Q: The target is a minor tail protein, with this sequence: MGATSAHQIAICNAIAAAGNTIKPCSGDPGTGTNAANVIASTPASFNTTWPTATDGSGGDAGYAVSQGSAGTLQIPASAVVSHYAIFNGSTYLRGHALDTPITVGGSPVNIDITPKTRYKGGQ

The starting binder is a nanobody: QWQLVESGGGLVQAGGSLRLSCTASGFTFRLYILGWYRQTAGNEREWVAFIAANGKTTYADSVKGRFTISRDNAKNTVYLQMNSLKPEDTAVYYCAAFVRRDYEWTFYWGQGTPVTVSS

This is the structural model for those sequences.
């Protein structure tokens, strides 16, 4: 199924190219027009660079994957970061769960988010 | 509700050119990934080109350098400019919108416009 891999890669690249602005979330940003649960971080967002997608491995086996460049956001005290939201400018596109949620204690902390876009055919 | 309507197909001699158009209604065009697929009888649909919301384009290897996808968000229209056409390009061409709904990615398809390239 070589054509299937090339097709999945092309779709994944097109999905990633829709937008590269990343914001942290305290819960699922949802499927509405606006992202829910966006945390007011410092800076408010960062822009990732999406490399050309490749076939995934391990937990991403069967997917085409683009792993975006990491960015740093300072999260306010007492927040939980469980997701991130992907935007084109101010337009909300989609959310993604972090592998492991982060609970911030009594002082603000910097976190790194390494965003991922992936796609598997048959959807 | 949702509609994608292709036009511009027809008969053309090898080496010639055609421009396909696809007009969308019933959704917010500028936010979607748009593409062209083609299908010959008895075969699965073959991906041809995509254009992302930000205008970035990608192409199948078989059409690179010959086909150009573009979009006009004001007219809710996506185009496929097909140059240096070959008999192998003969197919029904389908416009597609690739849409995220309920955490899943779904294709919406037009009705197709036939293209015949004579030798």
């Amino acid at each position: 199924m070589g054509a299937t891999s090339a097709h999945q890669i092309a779709i994944c690249n097109a999905i990633a190219a829709a937008g590269n602005t990343i914001k942290p979330c305290s819960g699922d940003p949802g499927t509405g027009t606006n992202a829910a649960n966006v945390i007011a971080s410092t800076p408010a967002s960062f822009n990732t660079t999406w490399p050309t997608a490749t076939d995934g491995s391990g937990g991403d086996a069967g997917y085409a994957v683009s792993q975006g460049s990491a960015g740093t956001l300072q999260i306010p005290a007492s927040a939980v970061v469980s997701h991130y939201a992907i935007f084109n400018g101010s337009t909300y596109l989609r959310g993604h769960a972090l592998d492991t949620p982060i609970t911030v204690g009594g002082s603000p902390v910097n976190i790194d988010i390494t965003p991922k876009t992936r796609y598997k055919g048959g959807q | 509700q949702w509609q994608l309507v292709e036009s511009g197909g027809g008969l053309v001699q090898a080496g010639g050119s055609l421009r396909l158009s696809c007009t969308a209604s019933g959704f917010t065009f500028r936010l979607y990934i748009l593409g062209w697929y083609r299908q010959t009888a008895g075969n699965e649909r073959e991906w041809v080109a995509f254009i992302a919301a930000n205008g970035k384009t990608t192409y199948a290897d078989s059409v690179k350098g010959r086909f150009t996808i573009s979009r006009d968000n004001a007219k809710n229209t996506v185009y496929l400019q097909m140059n240096s056409l070959k008999p192998e390009d003969t197919a029904v061409y389908y416009c597609a919108a690739f849409v995220r709904r309920d955490y899943e990615w779904t294709f919406y398809w037009g009705q197709g416009t036939p293209v015949t390239v004579s030798s």

Which site does it cover?

A: Mainly a helical face of the target, where the small A10, A14, A17 and A18 lie among H7, I11 and I15, plus nearby strand residues including R94 and Y119. Numbering is sequential along each chain, without an antibody scheme. Every structure and outcome here is a model's prediction, not a laboratory measurement.

Q: What does W105V do in the binder's CDR3?

A: It underperforms in silico. W105 lies against target I15 and Y119, and the mutant has no reliable pose. Valine is hydrophobic but probably too short to span them.

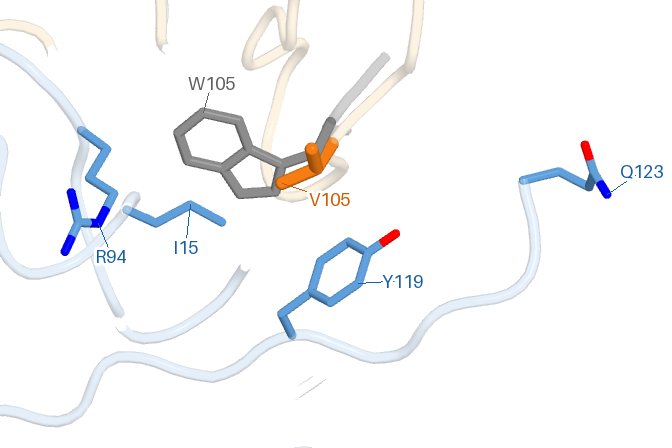
W105V near target I15, R94 and Y119, with the old side chain gray, the new one orange and target residues blue. Each close-up shows one of several predicted models, with close polar atoms joined by dashes; the text follows the consensus of the predictions, so the two can differ.

Q: And a longer side chain, W105R?

A: Computed binding goes down, and the binder cannot be placed confidently. Arginine has reach, but its charged tip seems a poor replacement for a broad ring on target I15 and Y119.

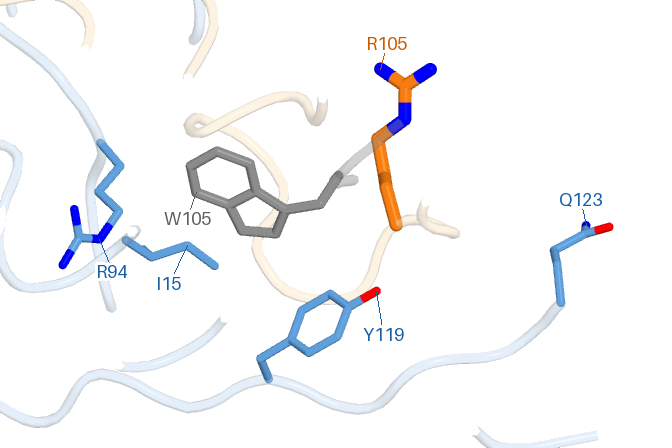
W105R beside target I15, R94 and Y119.

Q: What about F50Y in CDR2?

A: It is predicted to be harmful. F50 nestles against target H7, A10 and I11. The mutant's pose is uncertain, but the added hydroxyl may lack room or a hydrogen-bond partner.

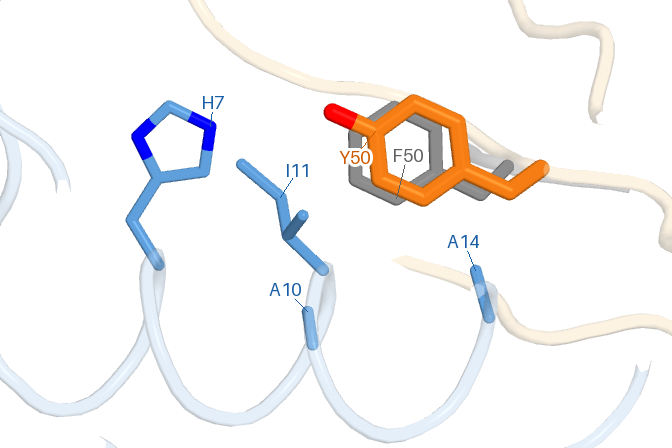
F50Y with target H7, A10, I11 and A14.

Q: How does I33V in CDR1 fare?

A: It is a predicted loss, with no dependable pose. I33 touches target A14 and I15, and valine, one carbon smaller, may fill that space less well.

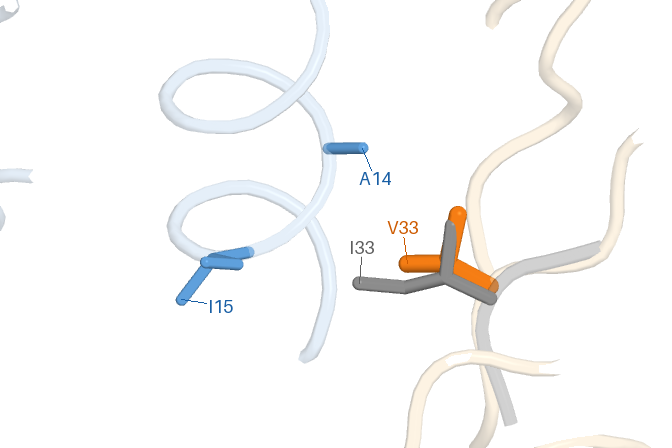
I33V beside target A14 and I15.

Q: What happens with W105G?

A: Computed binding falls, and no clear pose emerges. Glycine removes the side chain that covers target I15 and Y119, and may also loosen the loop.

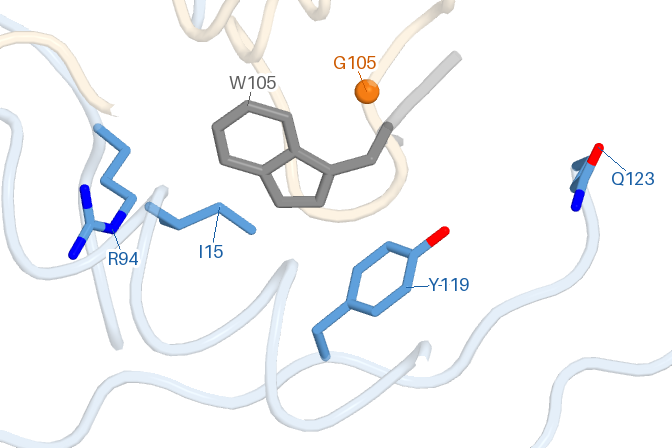
W105G near target I15, R94 and Y119.

Q: And L31P, F98W and R100S together?

A: They underperform in silico, so the start remains the working design. In CDR1, L31 meets target T91; in CDR3, F98 meets target I11, I15 and Y119, and R100 meets target R94. Proline could distort its loop or tryptophan crowd the interface, but the pose is unresolved and no single substitution can be blamed.

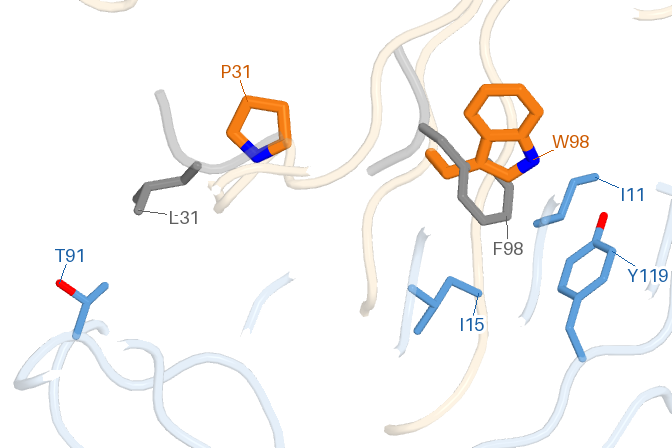
F98W and L31P with target I11, I15, T91 and Y119.

Q: What does K56W do in CDR2?

A: It outperforms the start in silico and becomes the working design. Lysine has no lasting contact, whereas tryptophan lies across target N13, A14 and A17, plausibly covering exposed helix surface. Binder N54 picks up target A18, and F107 target H7, while binder L31, A52 and A53 lose their contacts.

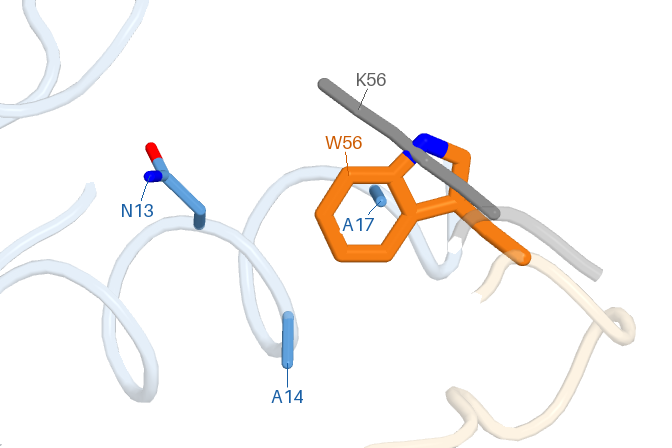
K56W beside target N13, A14 and A17.

Q: What about I33L, R100L and Y103G on top of that?

A: They bring a predicted gain and are carried forward. L33 reaches target I11 instead of I15 and keeps A14. L100 still meets target R94, perhaps helpfully without a like charge. G103 gives up tyrosine's hydrogen bond and packing with target D28, and only grazes T31. Binder Y32 and A52 gain helix contacts as N54 and W56 shed some. The credit cannot be divided among the three.

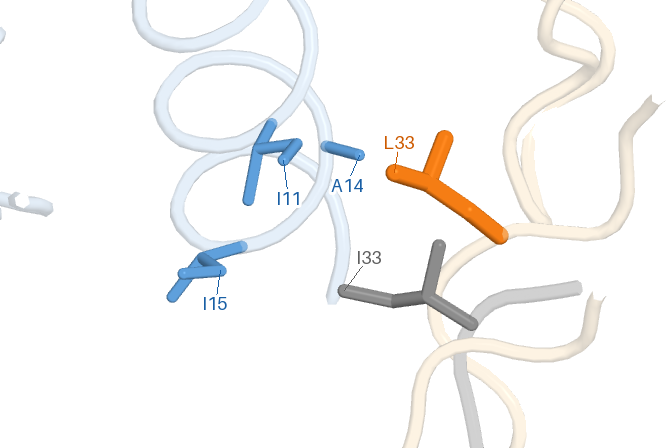
I33L with target I11, A14 and I15.

Q: How does L33V compare?

A: Computed binding drops sharply. Valine keeps target A14 but loses I11, and new hydrogen bonds from binder Y32 and N54 to the target backbone do not compensate. As with I33V, reach appears to matter.

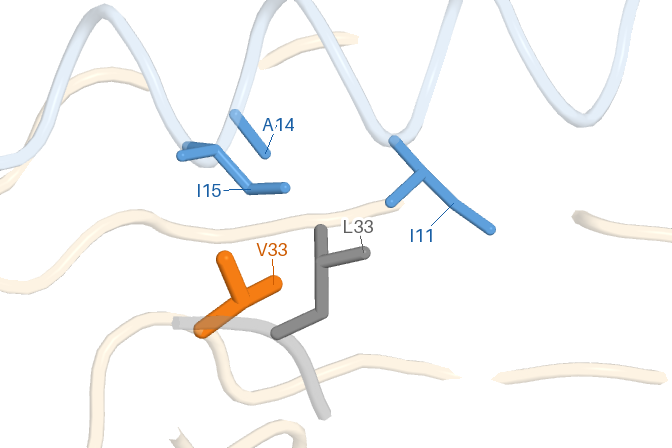
L33V with target I11, A14 and I15.

Q: And D102I in CDR3?

A: It is a large predicted loss, with no trustworthy pose. D102 only brushes target T31, so its contacts do not explain this. Aspartate might support the loop's shape.

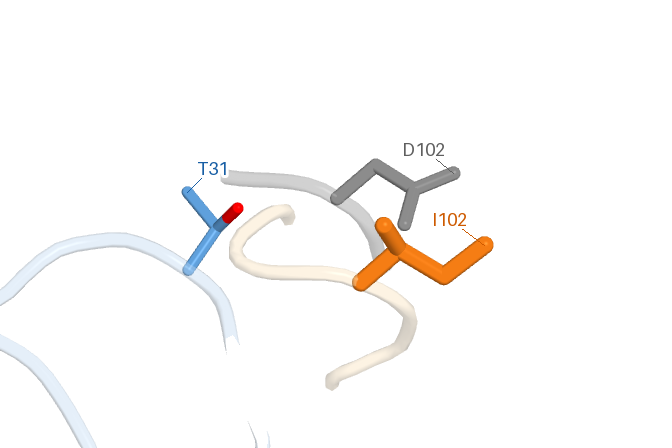
D102I laid onto the earlier design's pose, near target T31.

Q: What if W56K restores the lysine?

A: The mutant underperforms badly in silico, and its placement is uncertain. W56 has no persistent target contact in the current working design, so direct packing does not explain it, though both directions of the swap favor tryptophan.

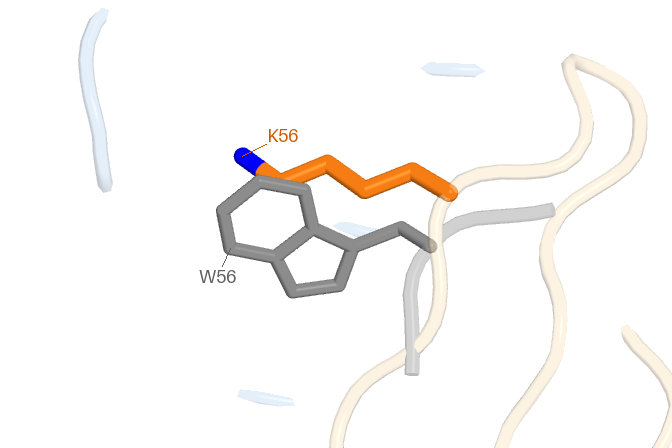
W56K, with no target residue close enough to be drawn.

Q: What does W105E do?

A: It is predicted to be very harmful and leaves no convincing pose. W105 now rests on target I15, R94 and Y119. Glutamate might seem a partner for that arginine, but all the replacements so far suggest that the broad ring matters more than charge.

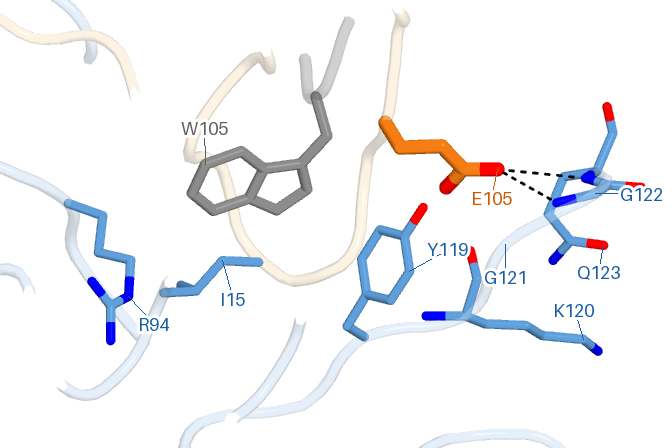
W105E near target I15, R94, Y119 and K120.

Q: And R30I in CDR1?

A: Computed binding goes up, and I30 joins the working design. Arginine leans on target L93, whereas isoleucine only skims T91, Y92 and L93. These light contacts do not account for the gain; removing a charge beside a nonpolar residue is one possible reason.

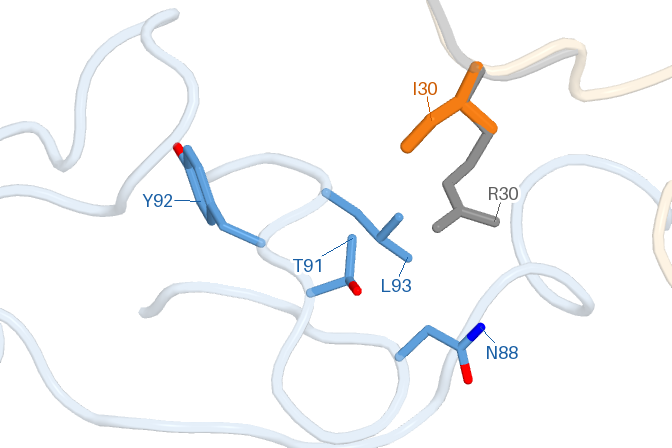
R30I beside target T91, Y92 and L93.

Q: How does A52G in CDR2 fare?

A: It brings a large predicted loss. Alanine's methyl touches target A14, and glycine loses that contact, although binder I30 settles against target L93. A small gap or a floppier backbone could be responsible.

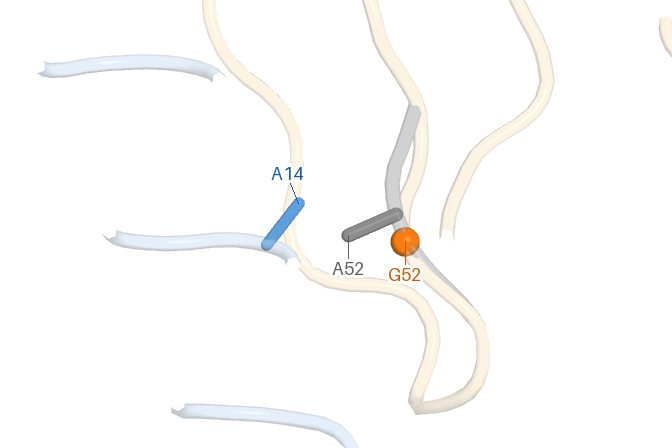
A52G beside target A14.

Q: What about F98V?

A: Computed binding falls steeply. F98 bridges target I11, I15 and Y119, while valine holds none of them, and binder F50 also loses target H7 and A10. New CDR1 contacts with the target strand do not make up for this, suggesting that the ring helps seat the wider interface.

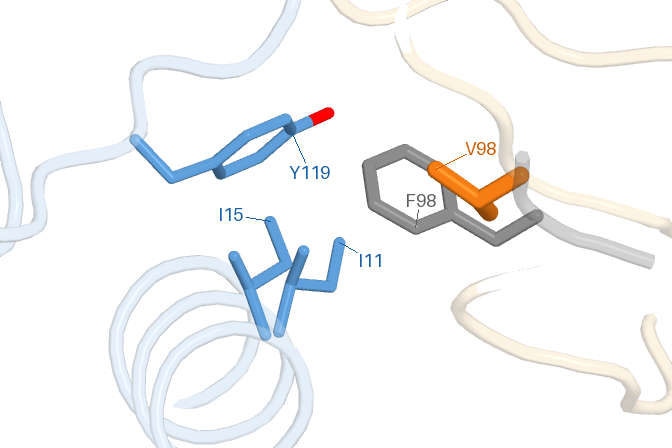
F98V with target I11, I15 and Y119.

Q: And N54Q in CDR2?

A: It underperforms in silico. The longer glutamine turns a glancing contact with target A17 into packing, while target A14 loses binder A52 and gains W56. The extra length may nudge the loop out of a better fit.

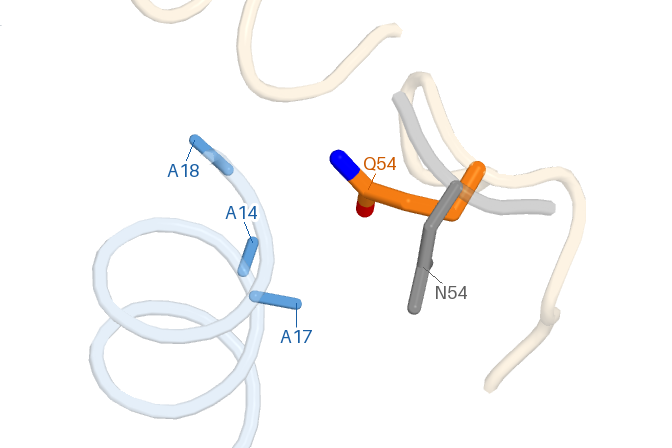
N54Q near target A14, A17 and A18.

Q: What happens with N54S, F98L and W105G combined?

A: The combination is predicted to be very harmful. S54 leaves target A17, L98 keeps only target Y119, and G105 trades ring packing for a backbone hydrogen bond to target K120. The pose shifts, and binder Y37 loses its hydrogen bond to target H7. Losing both rings is a plausible cause, though this mutant does not separate the effects.

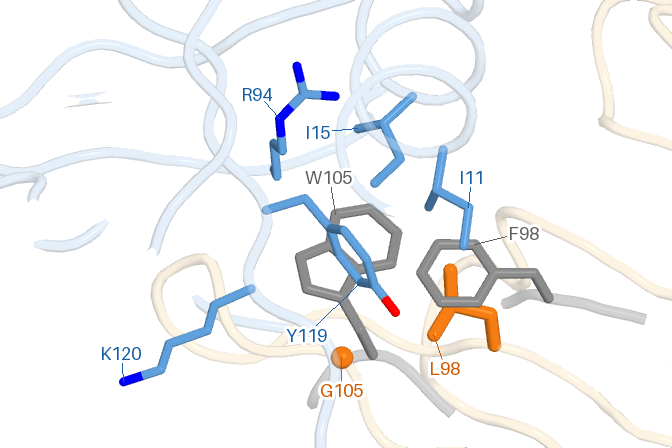
F98L and W105G with target I11, I15, R94, Y119 and K120.

Q: And Y32F, L33G and F50Y?

A: Together they are a large predicted loss, without a reliable pose. In the working design, Y32 covers target I15 and A18, L33 target I11 and A14, and F50 target H7, A10 and I11. Earlier mutants cast suspicion on F50Y and on shortening position 33, but the effect of Y32F alone is unknown.

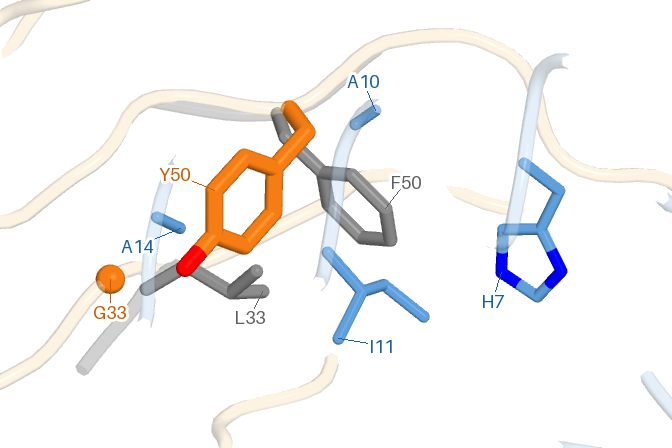
F50Y and L33G laid onto the earlier design's pose, with target H7, A10, I11 and A14.

Q: Which design comes out best overall?

A: The one carrying R30I, I33L, K56W, R100L and Y103G. It far outperforms the start in silico, with a confidently predicted interface. Its sequence is: QWQLVESGGGLVQAGGSLRLSCTASGFTFILYLLGWYRQTAGNEREWVAFIAANGWTTYADSVKGRFTISRDNAKNTVYLQMNSLKPEDTAVYYCAAFVLRDGEWTFYWGQGTPVTVSS

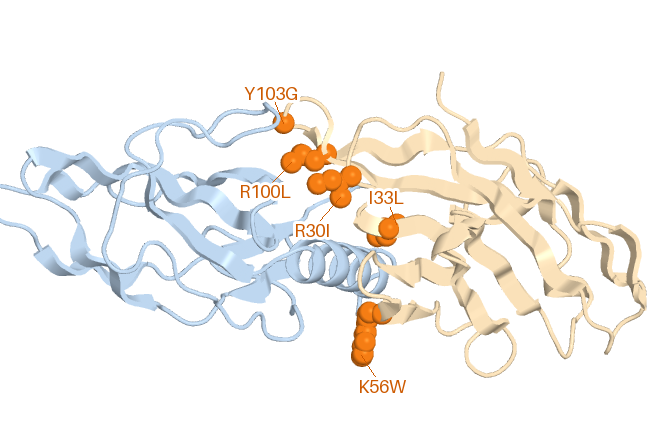
The final complex, with the target pale blue, the binder pale orange and side chains that differ from the start as orange spheres.

Q: What does this target want from a binder?

A: The predictions favor close, mostly nonpolar coverage of its helix. In CDR3, they favor aromatic F98 and W105 over target I15 and Y119, with F107 on target I11. Binder L33 supplies the length to reach target I11, A52 a methyl against target A14, and Y32 a ring over target I15 and A18. Binder Y37, W47 and F50 surround target H7, with Y37 providing a hydrogen bond.

They also favor tryptophan at binder position 56 and isoleucine at 30 over the positively charged originals, for less clear reasons, while L100 and G103 are supported only as a group with L33. They argue against removing the rings at 98 and 105, shortening 33 or 52, adding a hydroxyl at 50, lengthening N54 to glutamine, or replacing D102 with isoleucine.